Biochemist: The target is an HK97 gp10 family phage protein.

Target sequence: MGIDNLGVFEALALDLKLNASNFNRKIKKFTKETGQELAENIRDETPVRTEKLKNGWEENQPEYDTYIVEDKVEYATLVNDGHSTKNGGIVPGSFMVEKGIEKTKENMTSAKANLFDW

Starting minibinder: QPPARAGRRPLRLIVTPKVVRPSELGMTEEEAEEFKRELEEKGYTVEETEDEDGTRTYIILNIEVIPV

Computed backbone of the complex, before any changes:
Amino acid sequence: MGIDNLGVFEALALDLKLNASNFNRKIKKFTKETGQELAENIRDETPVRTEKLKNGWEENQPEYDTYIVEDKVEYATLVNDGHSTKNGGIVPGSFMVEKGIEKTKENMTSAKANLFDW
Amino acid sequence: QPPARAGRRPLRLIVTPKVVRPSELGMTEEEAEEFKRELEEKGYTVEETEDEDGTRTYIILNIEVIPV
């Protein structure tokens, strides 16, 4: 069965929340650990010369199933995506967000493969 | 040096996993395994676990980026 419509899954997830409070603890842990790893991976990819930006990544978990990684430094998007200069040059993006996401996905895939037999 | 036109553009990532119980979607165990493989082939990251009654449960990684 191929499934391309996640709206159905969101409705079913609401039913799961109503029925499984202890399972919500597992979701909370997964969400927290994934979010923490994501933030670490993004910081690792954030350019060193921009210490304000690198140190500007904030984390919080407002709900058990929601983790937010955010940087409010004014130029965060321009550093990530790249931008033009006054002289017509191009500063290429660092893409720390995309790189951080990719690394987080890779780490989870390696953990699932269970390369160690414990 | 900072960009000449820097505005207030916070960069926000939101981790909001999706949860699926294949049996509640009417899947057999074989269909559940195929569903997981299809998600992974489409690039989703899927963690498999069990809830309190032992029911197979998939936690699907979902990360939203704002803006971009």
């Amino acid at each position: 069965m191929g499934i391309d419509n996640l709206g159905v899954f969101e409705a079913l997830a609401l039913d799961l929340k109503l029925n499984a409070s202890n399972f919500n603890r597992k979701i909370k842990k997964f969400t927290k650990e994934t979010g923490q790893e994501l933030a670490e991976n993004i910081r690792d990819e954030t350019p060193v010369r921009t210490e304000k930006l690198k140190n500007g990544w904030e984390e919080n978990q407002p709900e058990y199933d929601t983790y937010i990684v955010e940087d409010k430094v004014e130029y965060a998007t321009l550093v990530n995506d790249g931008h033009s200069t006054k002289n017509g040059g191009i500063v290429p993006g660092s893409f720390m967000v995309e790189k951080g996401i990719e690394k987080t996905k890779e780490n989870m895939t390696s953990a699932k493969a269970n390369l160690f037999d414990w | 040096q900072p960009p000449a036109r820097a505005g207030r553009r916070p960069l926000r990532l939101i981790v909001t996993p999706k949860v699926v119980r294949p049996s509640e979607l009417g899947m057999t165990e074989e269909e559940a395994e195929e569903f997981k493989r299809e998600l992974e082939e489409k690039g989703y990251t899927v963690e498999e676990t069990e809830d309190e009654d032992g029911t197979r449960t998939y936690i699907i990684l979902n990360i939203e980026v704002i803006p971009v």

Structural biologist: All structures and binding effects here are computed, not measured, and may be mistaken.

Biochemist: What does L13->I + F35->I do? Binder L13 touches target L38, I42, W57, V97 and I101, while F35 touches I3 and F9.

Structural biologist: It is predicted to weaken binding. The binder shifts, with position 13 losing target I101 and position 35 losing I3. Isoleucine probably fills these spaces less well. The start remains our reference.

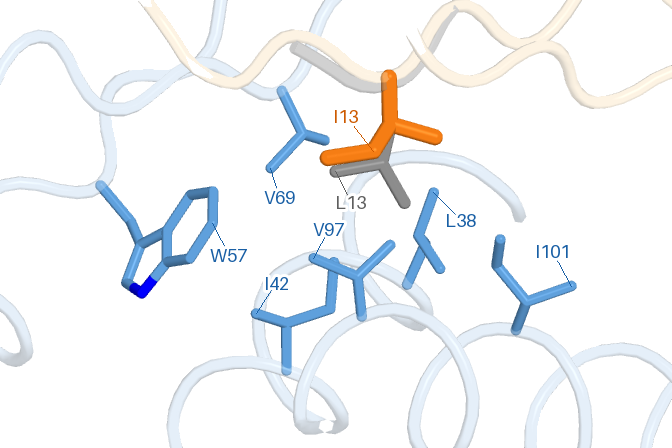
L13->I near target L38, I42, W57 and I101, with the old side chain gray, the new orange and target residues blue. The close-ups each come from a single predicted structure, whose polar contacts are dashed; the text counts only contacts that most of the models share.

Biochemist: And P17->I + I59->T? The proline contacts target F30 and T31, the isoleucine I27 and F30.

Structural biologist: The predicted effect is positive, making this the reference. In a shifted pose, binder I17 adds target I27 and a backbone hydrogen bond to D65, which also forms a salt bridge with binder K18. Position 59 trades target I27 for M108. Supplying the backbone NH that proline lacks may help, though neither mutation is isolated.

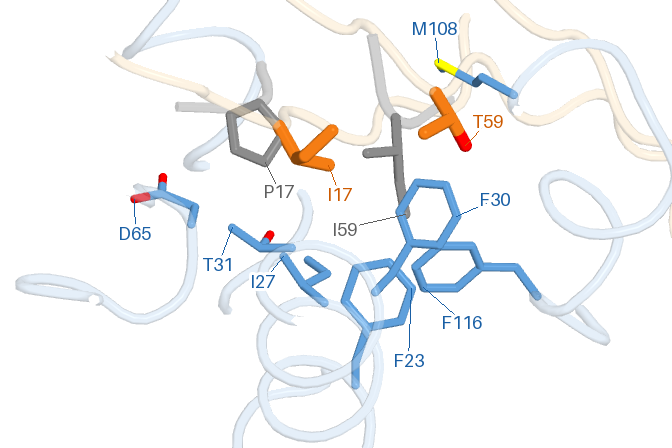
P17->I + I59->T near target I27, F30, D65 and M108.

Biochemist: What about L11->W + V15->F + R21->L? L11 meets target W57, A76 and V97, V15 pairs with Y67, and R21 touches W118.

Structural biologist: This mutant is computed to be highly unfavorable. No reliable pose emerges, so I can only suspect that the aromatics crowd the paired strands.

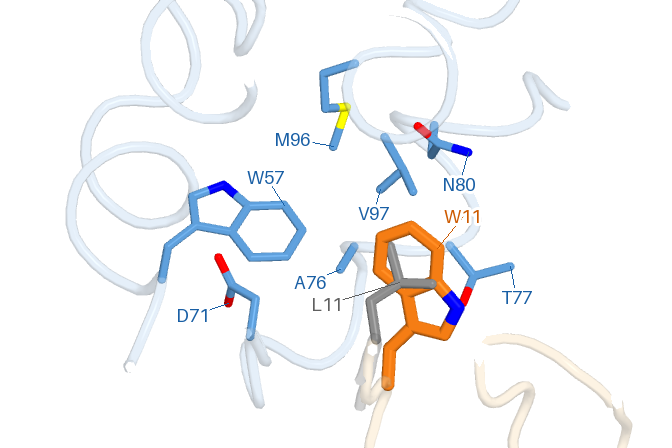
L11->W with target W57, A76 and V97.

Biochemist: How does L25->P + F35->M + L61->D fare? The original residues contact target D15, I3 and M108, respectively.

Structural biologist: Predicted affinity is much lower, and the binder's placement is uncertain. A charge beside target M108 could be costly, as could proline in the binder's loop.

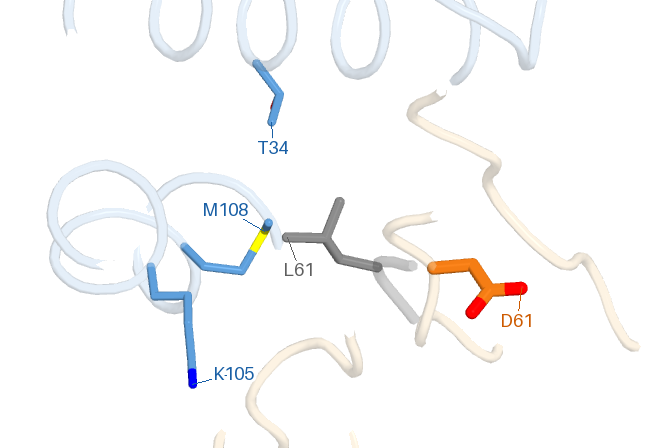
L61->D with target T34, K105 and M108.

Biochemist: Consider L13->P + E50->A + D51->N. L13 fills its pocket and bonds to target V69's backbone, E50 has no stable partner, and D51 touches target W118.

Structural biologist: That is predicted to be strongly deleterious. The binder shifts, P13 touches just target W57 and A76, and N51 meets F116. Backbone bonds to target V69 and D71 disappear, plausibly because proline interrupts strand pairing.

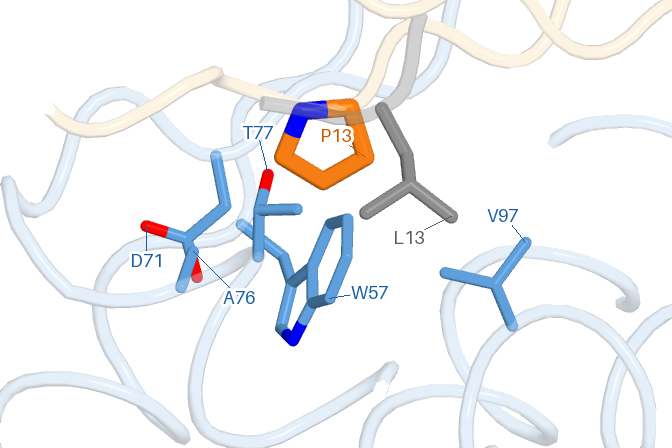
L13->P near target W57 and A76, with the old binder overlaid on the new pose.

Biochemist: And V15->K + E38->Y? The valine lies against target Y67, and the glutamate grazes I3.

Structural biologist: The predicted effect is sharply negative. Without a dependable pose, contacts cannot explain it, though lysine may suit the nonpolar surroundings poorly.

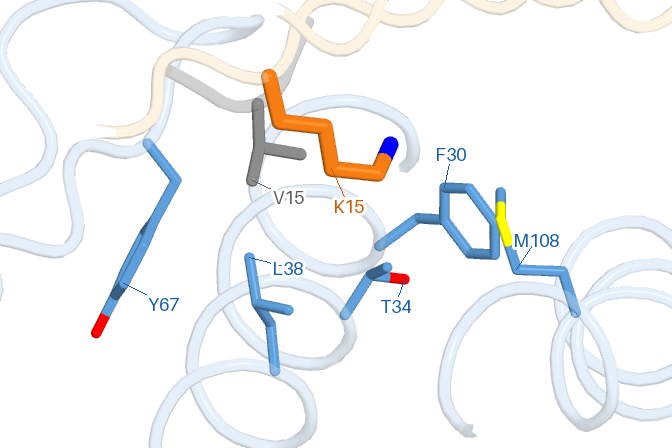
V15->K with target F30, L38 and Y67.

Biochemist: What happens with L13->I + V65->Y? Both original residues touch target V97, with L13 occupying the pocket.

Structural biologist: The pair is predicted to weaken binding greatly. Binder I13 bonds to target D71 instead of V69, and Y65 meets target T77. The strand apparently slips out of register, drawing position 13 away from target L38 and I42.

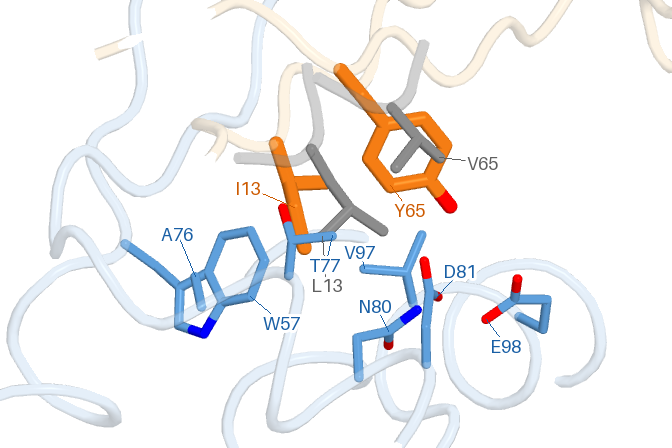
L13->I + V65->Y near target W57, T77 and V97, with the old binder overlaid on the new pose.

Biochemist: How about R9->H + P10->G + T45->V? R9 has no lasting contact, P10 rests on target E70 and K72, and T45 brushes K105 and M108.

Structural biologist: This is predicted to be beneficial and becomes the reference. Binder H9 makes backbone hydrogen bonds with target E74, A76 and T77, G10 lightly touches that region, and V45 settles against target K105 and M108. Binder R5 also gains a salt bridge to target D81. Glycine's flexibility may let the loop lie closer, but the mutations share the credit.

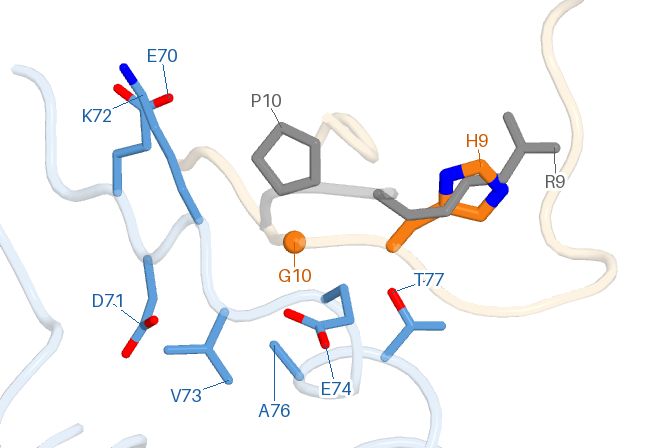
R9->H + P10->G near target K72, E74, A76 and T77.

Biochemist: What of L11->M + L13->F? L11 now contacts target A76, T77 and N80, and L13 retains its pocket.

Structural biologist: Predicted affinity is far lower. In a different pose, binder F13 takes over L11's partners, leaving M11 only glancing contacts. The ring is probably too bulky for leucine's place.

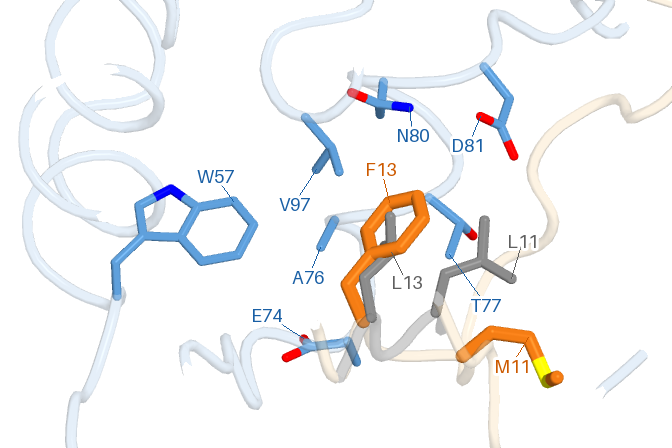
L11->M + L13->F near target W57, A76 and N80, with the old binder overlaid on the new pose.

Biochemist: And L25->E + T49->S + E50->V, where none of the original residues holds a steady contact?

Structural biologist: The mutant is predicted to be neutral, so the reference stays. Binder E25 reaches target L16, while S49 and V50 remain unengaged, suggesting these positions are peripheral.

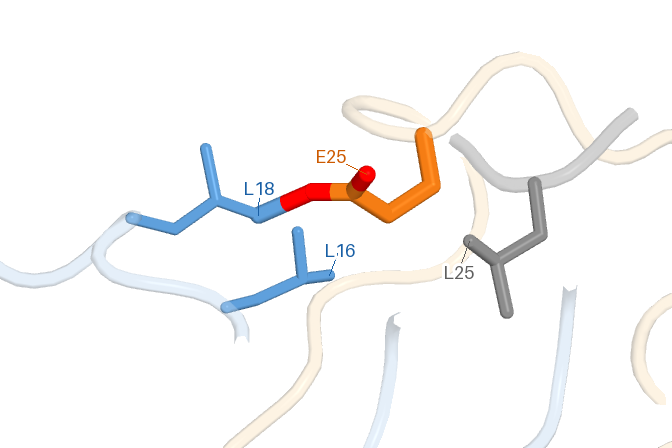
L25->E near target L16 and L18.

Biochemist: What does reverting with H9->R + I17->P do? H9 bonds to target E74, A76 and T77, and I17 to D65.

Structural biologist: It is computed to be unfavorable. Binder R9 keeps the bonds to target E74 and T77, so those do not require histidine, but loses A76. Binder P17 gives up target I27 and D65, which may explain much of the decline.

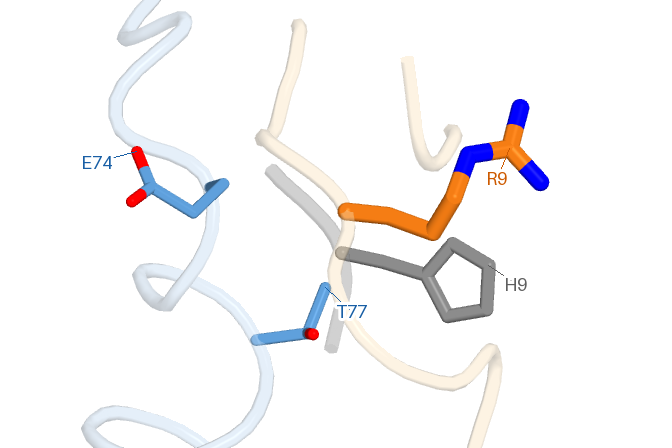
H9->R near target E74 and T77.

Biochemist: Take R8->A + L61->F. R8 forms a salt bridge with target E74 and touches Y75 and L78, while L61 touches M108.

Structural biologist: Predicted affinity is lower. Binder A8 merely grazes target E74, and although F61 adds target F30, binder V45 loses M108. The lost arginine contacts may outweigh anything the ring adds.

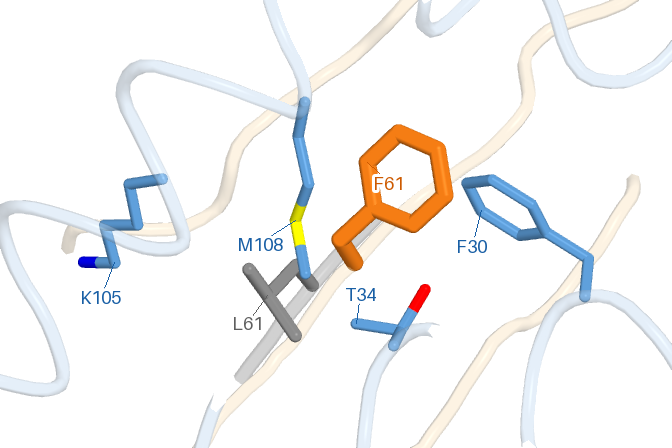
L61->F near target F30 and M108.

Biochemist: And I14->P + I17->F + K18->L? I14 skims target T66 and Y67, I17 contacts I27, F30 and T31, and K18 pairs with D65.

Structural biologist: Together they are predicted to be very deleterious. Binder P14 meets target I68, and F17 trades I27 for T34 and M108. The D65 salt bridge goes, and binder L13 loses target I42 and W57, perhaps because the neighboring proline distorts the strand.

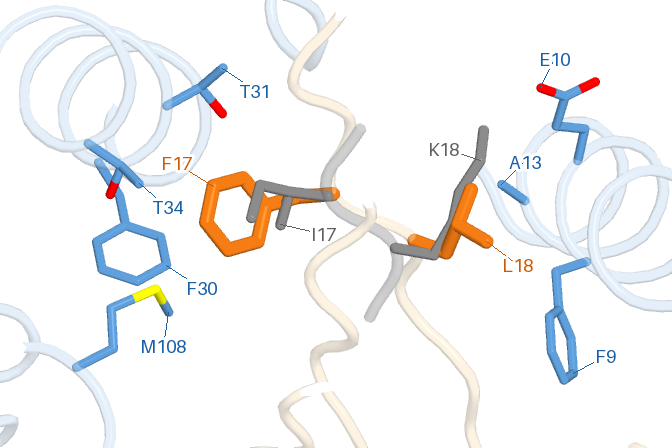
I17->F + K18->L near target A13, F30, T34 and M108.

Biochemist: What about G10->W + T16->R + V65->Y? G10 lightly contacts the target around K72, T16 brushes target D65, and V65 rests on target V97.

Structural biologist: The predicted effect is strongly negative. Binder W10 engages target K72, R16 stays marginal, and Y65 has no stable partner. Binder H9 loses its bond to target E74, and L13 loses W57. Added bulk may unseat both loop and strand.

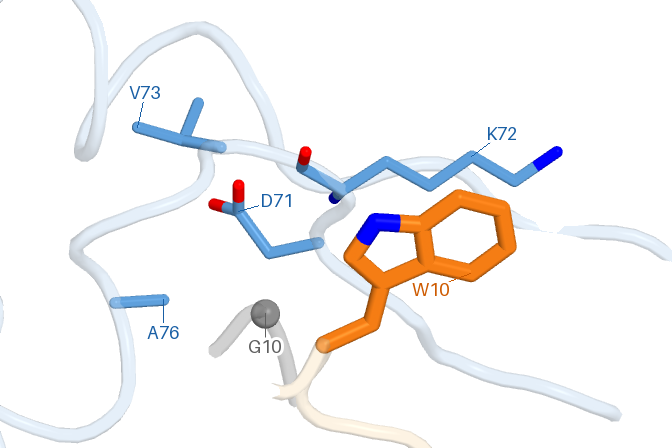
G10->W near target D71, K72 and V73.

Biochemist: How does L11->Y + L13->K + L61->T compare? These leucines meet the target's A76 region, hydrophobic pocket and M108, respectively.

Structural biologist: It is computed to be highly unfavorable. The binder docks differently, with Y11 on target T77, T61 on I101, and K13 forming a salt bridge with D81. Lysine presumably avoids burying its charge in the pocket.

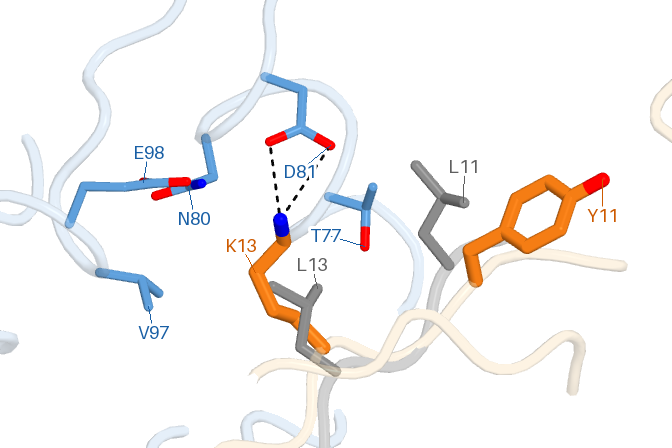
L11->Y + L13->K near target T77, N80 and D81, with the old binder overlaid on the new pose.

Biochemist: And V15->I + I63->T? V15 pairs with target Y67, and I63 touches L38 and I101.

Structural biologist: This mutant is predicted to weaken binding. Binder I15 keeps the backbone bond and reaches target L38, which T63 loses. Polar threonine may cover that patch poorly, though either mutation could be responsible.

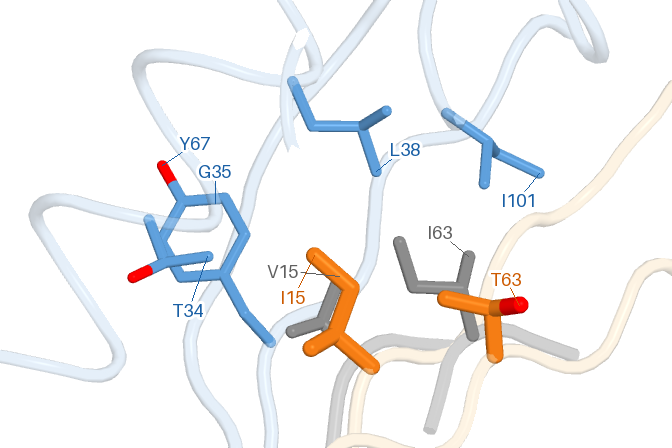
V15->I + I63->T near target L38, Y67 and I101.

Biochemist: Which design comes out best overall?

Structural biologist: The reference carrying R9->H + P10->G + P17->I + T45->V + I59->T, which has a confidently modelled interface and higher predicted affinity than the start.

Final sequence: QPPARAGRHGLRLIVTIKVVRPSELGMTEEEAEEFKRELEEKGYVVEETEDEDGTRTYTILNIEVIPV

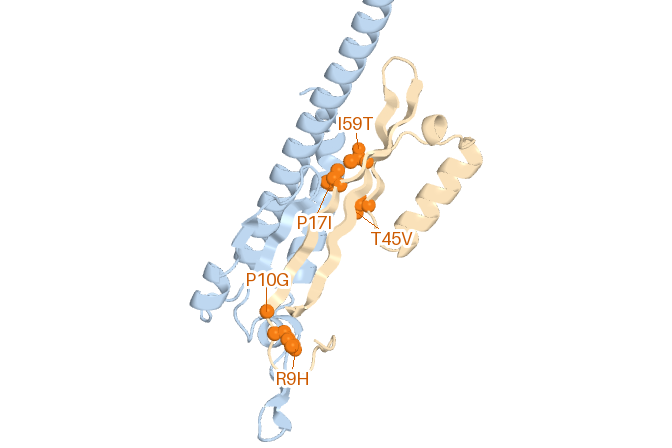
The final complex, with the target pale blue, the binder pale orange and the mutated side chains as orange spheres.

Biochemist: So what does this target want from a binder?

Structural biologist: The predictions favor a strand whose positions 11, 13, 15 and 17 pair with the backbone of target D71, V69, Y67 and D65. Leucine at binder 13 appears to anchor it in the hydrophobic pocket, supported by leucine at 11, valine at 15 and isoleucine at 17.

They also favor a flexible binder loop with R8, H9 and G10, and positive charges at 5, 8, 12 and 18 facing target D81, E74, E70 and D65. Aliphatic side chains at binder 45, 61, 63 and 65 cover the target's helices.

They argue against proline at binder 13, 14 or 17, charges at 13, 15 or 61, and aromatics at 10, 11, 13, 15 or 65. Since every mutant combines mutations, each single-position preference remains an inference.